# Nanobody design against a PqqD family protein

The target is a PqqD family protein from an Alphaproteobacteria bacterium, possibly a single domain of it: MALLRRNPDMTVTTLEDGTFVVDPSTQAIFYLDTLAGGVWTALAEPMSAADLEALLLDAFPDRPRDTIIADLTALLRSMTERGLLLTSSD

The starting binder is a 120-residue nanobody (VHH): QVKLQQSGGGLVQPGGSLRLSCAASESVLFFYAWGWYRQAPGNQRELVATIINEELINYADSVKGRFTISRDNAKNTVYLQMNNLEPGDTAVYYCNLQNVRLLRPGEDYWGQGTQVTVSS

Backbone model:
């Protein structure tokens, strides 16, 4: 189905307090928490949302599954709306 | 909950300098970005400068090389040093704290604004 991928125009900066993504065209700054960082790392190669969900459920076994699913859904929407992620249609 | 108190500003001749300050009523969490914005009459509010963690600093093209944003974590304060001021810098300046989290971002906070007037 649709694949998600990193927007290659985004700049990633790792600071003492965590990892931040900057959109150089708008100067917008976004903090990547643990889950968002996991999504970003996994998308070194394009993946479907379903494959991402499966991967992250496996990567965070100590977190409740329903919480991961809900947060991932909202996170992918937020990241796509802000231009951090791109979608490719089949 | 967080209150932002601005100080500085005023009337200055072209070529002059001013320093704006903005103090937060509480400690600022690391996922907040400080910003300075300005709004001249009849214009939209525009970004002037932002700073997070002293390593991520951005300026609007119109102020690069003339303005410097900095912060003092111990005082919960952000500063804007404005040098070589021009009449086009005349505006009300607002400081802001913006939550940069992707999920459940909290509210942004705004200072009350301070007038900067550069008169020839």
């Amino acid at each position: 189905m649709a694949l998600l991928r990193r927007n290659p125009d985004m700049t990633v900066t790792t600071l003492e307090d965590g990892t931040f993504v900057v959109d150089p065209s708008t100067q917008a700054i976004f903090y990547l928490d643990t889950l968002a960082g996991g999504v970003w790392t996994a998308l070194a190669e394009p993946m479907s949302a379903a494959d991402l969900e499966a991967l992250l459920l496996d990567a965070f076994p100590d977190r409740p599954r329903d919480t991961i699913i809900a947060d991932l859904t909202a996170l992918l929407r937020s990241m796509t709306e802000r231009g951090l992620l791109l979608t490719s249609s089949d | 909950q967080v209150k932002l108190q601005q100080s500085g500003g005023g009337l200055v001749q072209p070529g002059g300098s001013l320093r704006l300050s903005c103090a937060a009523s509480e400690s600022v969490l690391f996922f907040y970005a400080w910003g300075w914005y300005r709004q001249a009459p009849g214009n939209q509010r525009e970004l002037v400068a932002t700073i997070i963690n002293e390593e991520l600093i951005n300026y609007a093209d119109s102020v690069k090389g003339r303005f410097t944003i900095s912060r003092d974590n111990a005082k919960n304060t952000v500063y804007l040093q404005m040098n070589n001021l021009e009449p086009g810098d005349t505006a009300v300046y607002y400081c802001n704290l913006q939550n940069v989290r992707l999920l459940r971002p909290g509210e942004d906070y705004w200072g009350q604004g301070t007038q900067v007037t550069v008169s020839s």

The site combines a strand surface, including target L15, F20, V22, Q27, I29, F30 and Y31, with a helical stretch running from D71 to R82. Nearby loops supply D17 and L84. The nanobody's CDR1 and CDR2 lie mainly against the strands, while CDR3 reaches from the strands to the helix. Numbering is sequential along each chain, with no antibody scheme applied.

All structures and effects on binding described here are computed, not measured. Each round swaps binder residues in the parent sequence, meaning the leading design at that point, and is compared with it.

## Round 1: F31->Y + I52->L

With F31->Y + I52->L, predicted binding is improved. In CDR1, binder F31 rests against target Y31, whereas the new tyrosine makes no consistent contact. In CDR2, leucine touches target F20 and I29 just as isoleucine does. These contacts do not explain the gain, and neither swap can be credited alone. Both enter the parent sequence.

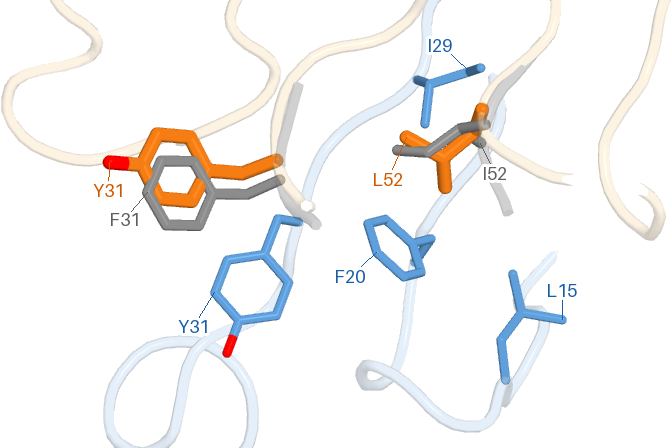
Binder F31->Y + I52->L near target L15, F20, I29 and Y31, with old side chains in gray, new ones in orange and target residues in blue. In every panel, a dashed line is a polar contact in that particular model; the text counts only contacts that most of the models share.

## Round 2: L103->I

The CDR3 swap L103->I weakens the modelled interaction. Leucine lies against target D71 and A74 on the helix, and isoleucine reaches those and L75 too. The contacts give no reason for the loss, though branching closer to the backbone may fit this spot less well. L103 stays.

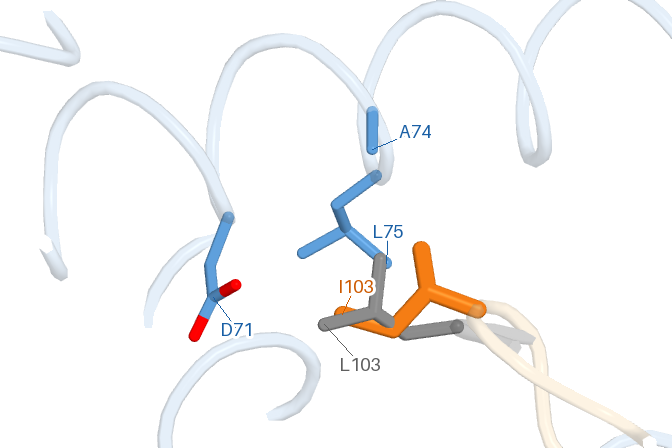
Binder L103->I beside target D71, A74 and L75.

## Round 3: V100->T

V100->T in CDR3 is computed to be favorable. Both residues form a backbone-to-backbone hydrogen bond with target Y31. Valine also leans on target F20, I29 and Y31, while threonine sits against target I29 and F30. Elsewhere, binder F30 gains target F20, binder Y31 meets target Y31, and binder L102 loses target L75.

Threonine has roughly valine's shape, with a hydroxyl replacing a methyl. The benefit may come from how this compact, more polar residue lets CDR1 settle beside it. T100 is carried forward.

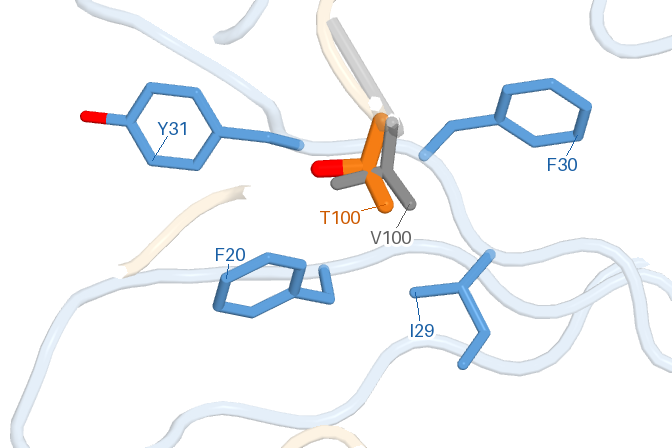
Binder V100->T among target F20, I29, F30 and Y31.

## Round 4: L102->T

After L102->T, predicted binding is sharply reduced. This CDR3 leucine nestles among target F30, M79 and L84, and its backbone hydrogen bonds to target S78. With threonine, the complex has no reliably modelled arrangement, so new contacts cannot be read. A short, polar side chain probably serves this hydrophobic patch poorly. The parent sequence keeps L102.

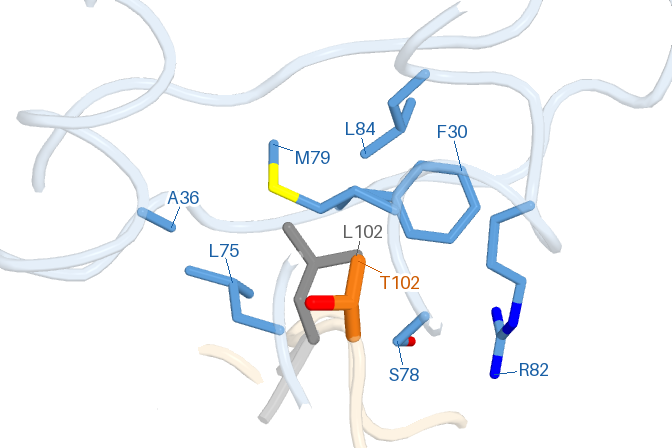
Binder L102->T with target F30, A36, L75, S78, M79, R82 and L84.

## Round 5: L102->V

The modelled interaction gets weaker with L102->V. Valine preserves the backbone bond to target S78 and the contact with target F30, and it adds L75, but it no longer reaches M79 or L84. Its milder penalty compared with threonine suggests that nonpolar character helps, while length also matters. The swap is dropped.

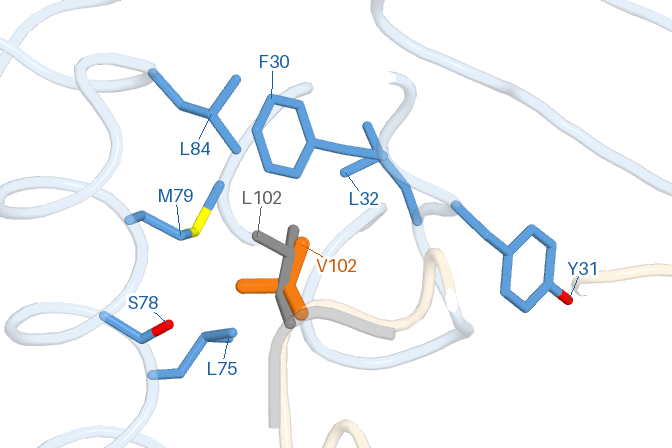
Binder L102->V with target F30, Y31, L32, L75, S78, M79 and L84.

## Round 6: F30->L

F30->L in CDR1 is computed to be unfavorable. The binder's phenylalanine spans target D17, F20 and Y31, whereas leucine retains only Y31. A broad, flat ring likely bridges this partly aromatic surface better than a smaller aliphatic group can. Binder F30 remains.

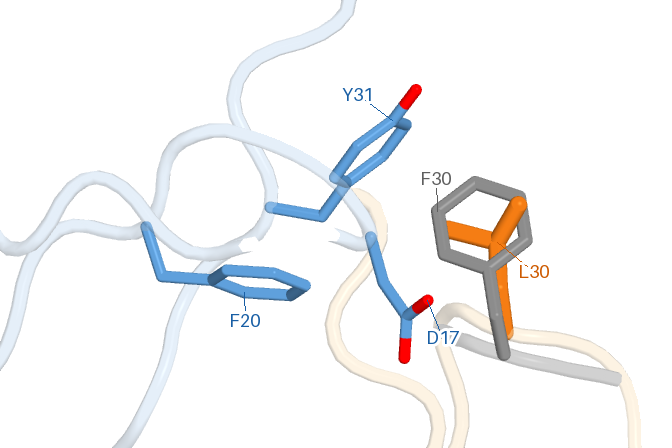
Binder F30->L facing target D17, F20 and Y31.

## Round 7: Y31->F

Reverting binder position 31 with Y31->F leaves predicted binding essentially unchanged. Either ring lies against target Y31, so the hydroxyl appears dispensable in this background. The parent sequence retains tyrosine.

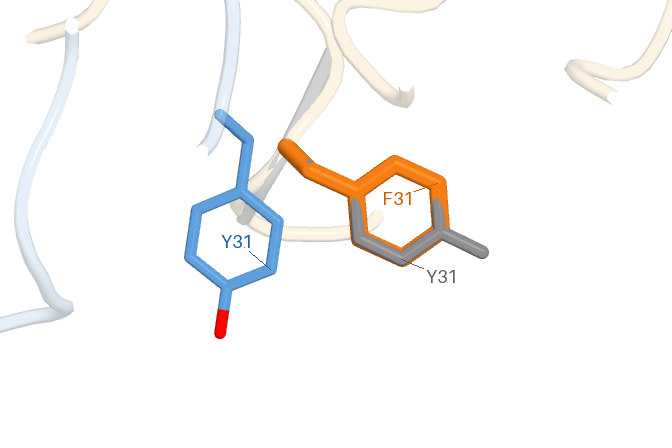
Binder Y31->F next to target Y31.

## Round 8: T100->I

Predicted binding is reduced by T100->I. Isoleucine keeps the backbone bond to target Y31 and the contact with I29, but trades target F30 for F20 and Y31, much like the original valine. In CDR2, L52 gains target I29 and L56 gains target F20. In CDR1, however, binder F30 loses target D17 and F20, and binder Y31 loses target Y31.

This fits the idea that a more hydrophobic, bulkier residue here competes with CDR1 for the same surface. T100 stays.

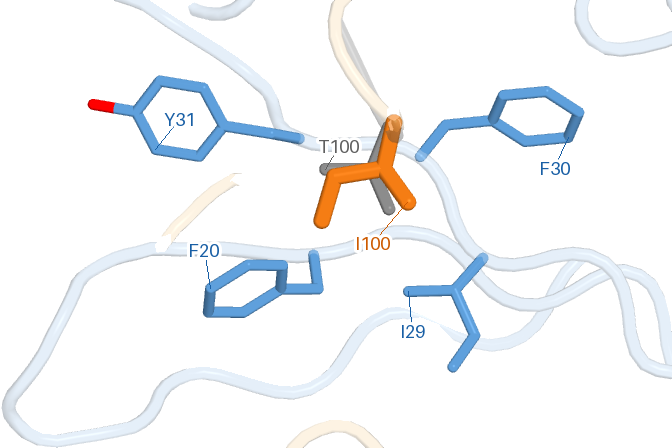
Binder T100->I among target F20, I29, F30 and Y31.

## Round 9: E55->M + T100->M

Together, E55->M + T100->M make the modelled interaction weaker. In CDR2, methionine touches target L15 as glutamate does. M100 keeps threonine's contacts and backbone bond and extends to target F20, which binder F30 again loses. That echoes valine and isoleucine at position 100, but the loss cannot be assigned to either swap separately. Neither is kept.

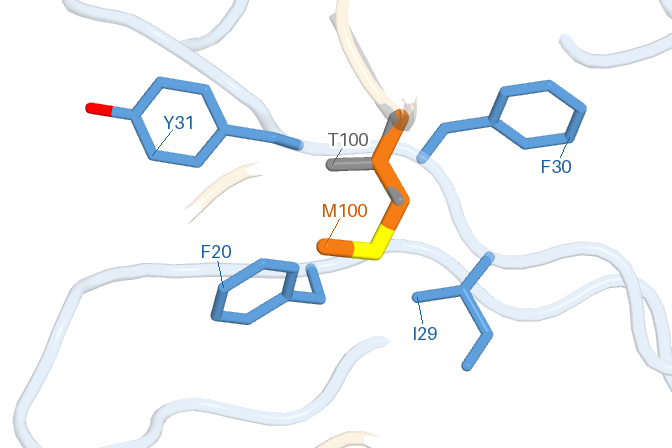
Binder T100->M, one swap of the pair, among target F20, I29, F30 and Y31.

## Round 10: L102->I

L102->I makes little difference to predicted binding. Isoleucine maintains leucine's contacts with target F30, M79 and L84 and the backbone bond to S78, and also touches L75. Set against valine and threonine, this suggests that the patch needs enough hydrophobic bulk but accepts either branching pattern. Leucine remains in the parent sequence.

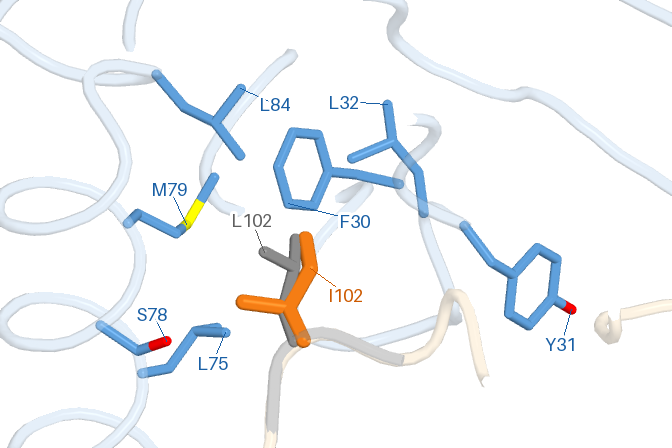
Binder L102->I with target F30, Y31, L32, L75, S78, M79 and L84.

## Round 11: Y31->M

The CDR1 swap Y31->M is computed to be unfavorable. Methionine still meets target Y31, but the neighboring binder F30 loses target D17. Since tyrosine and phenylalanine perform alike, a rigid ring may hold this loop in place better than a flexible chain does. Binder Y31 is retained.

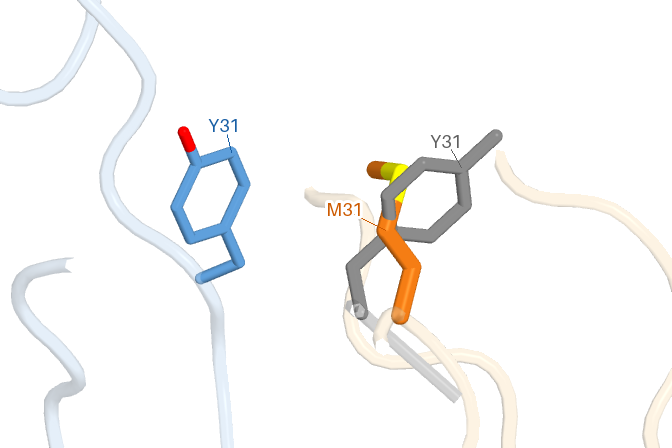
Binder Y31->M next to target Y31.

## Round 12: L102->R

With L102->R, the modelled interaction gets much weaker. Leucine's fit against target F30, M79 and L84 gives way to a complex too uncertain to interpret. Arginine would bring a long, positively charged side chain to a nonpolar patch bordered by target R82, which is a plausible cause. L102 stays.

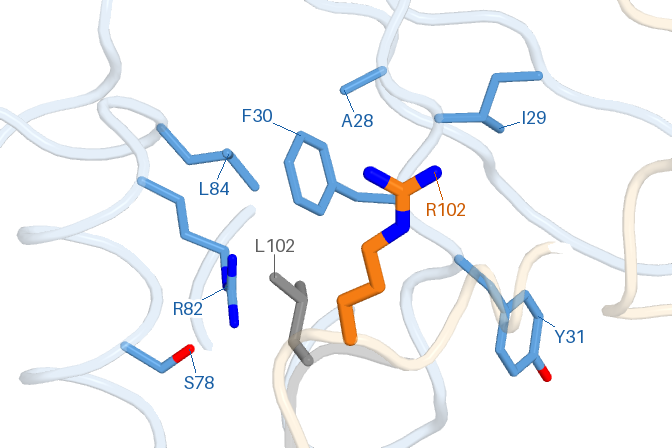
Binder L102->R with target A28, I29, F30, Y31, S78, R82 and L84.

## Round 13: N58->L

N58->L in CDR2 improves predicted binding. Asparagine touches target Q27 and hydrogen bonds to it. Leucine gives up that bond but stays against Q27 and reaches target I29, while the backbone of binder Y59 forms a new hydrogen bond to Q27. The swap seems to add hydrophobic coverage while leaving the glutamine with a polar partner. L58 joins the parent sequence.

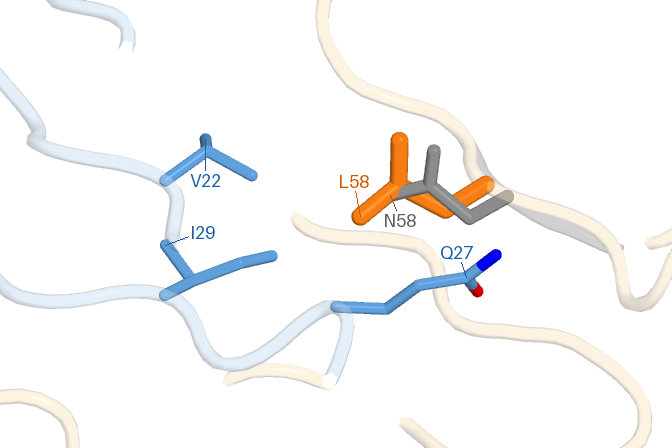
Binder N58->L beside target V22, Q27 and I29.

## Round 14: Y59->S

Predicted binding holds about level after Y59->S. Serine makes the same backbone hydrogen bond to target Q27 as tyrosine. Because the main chain provides this link, the CDR2 ring appears to add little at the interface. The parent sequence keeps Y59.

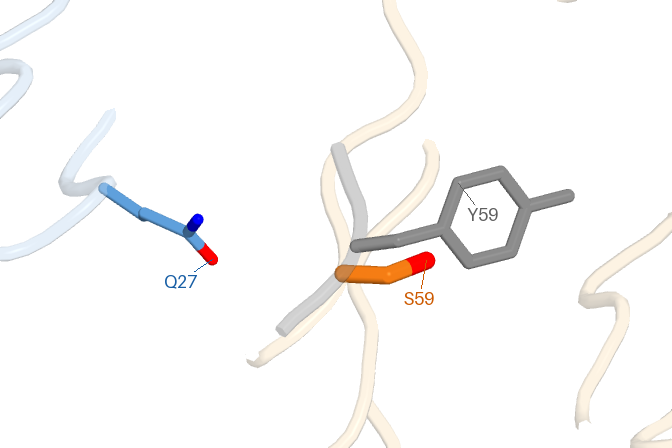
Binder Y59->S near target Q27.

## Round 15: L52->I

The reversion L52->I is computed to be roughly neutral. Leucine touches target F20, and isoleucine touches both F20 and I29. Binder L56 gains target F20 as binder F30 loses it, so coverage of that ring may simply shift between loops. Neither round 1 swap shows a clear effect when undone alone in a later background, leaving that early gain unexplained. L52 remains.

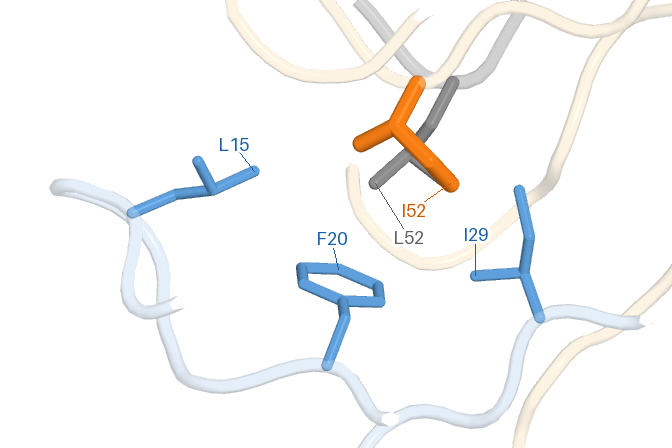
Binder L52->I beside target L15, F20 and I29.

## Round 16: L103->P

L103->P reduces predicted binding. Proline keeps leucine's contacts with target A74 and L75 but misses D71. Binder L102 gains target L75 while losing L84 and its backbone bond to S78. Binder R104 loses its salt bridge to target D71, although binder R101 forms one with target D33. Proline's constrained backbone probably reshapes CDR3 at a cost the new contacts do not repay. The swap is not adopted.

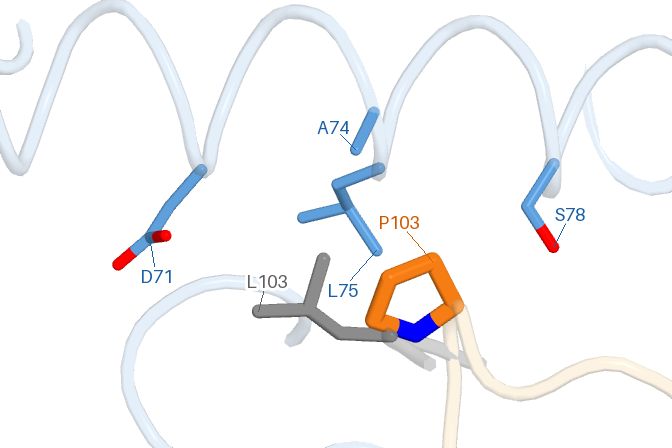
Binder L103->P beside target D71, A74, L75 and S78.

## The resulting design

The best design overall is the one from round 13: QVKLQQSGGGLVQPGGSLRLSCAASESVLFYYAWGWYRQAPGNQRELVATILNEELILYADSVKGRFTISRDNAKNTVYLQMNNLEPGDTAVYYCNLQNTRLLRPGEDYWGQGTQVTVSS

It carries F31->Y + I52->L + N58->L + V100->T. Its predicted binding is greatly improved over the start, and its interface is modelled with confidence.

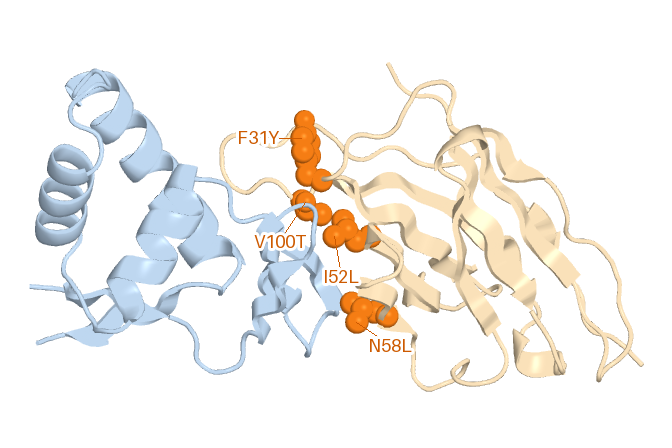
The whole final complex, with the target in pale blue, the binder in pale orange and side chains that differ from the start as orange spheres.

## What this target wants from a binder

On the helical side, the predictions favor leucine or isoleucine at binder position 102, filling the patch of target F30, M79 and L84 while the backbone bonds to S78. Valine does less well, and threonine and arginine are the most damaging swaps tried. Position 103 favors leucine over isoleucine or proline. Beside it, R104 pairs with target D71, though that residue is never varied.

On the strands, the predictions favor threonine at binder position 100, with its backbone bonded to target Y31, over valine or isoleucine. CDR1 does best with aromatic rings: phenylalanine at 30 across target D17, F20 and Y31, and tyrosine or phenylalanine at 31. In CDR2, leucine is favored at 58 against target Q27 and I29. Position 52 accepts leucine or isoleucine, and position 59 accepts serine as well as tyrosine.

Extra contacts alone are a poor guide. The predictions argue against added bulk at 100, aliphatic replacements for the CDR1 rings, and anything short, polar or charged at 102.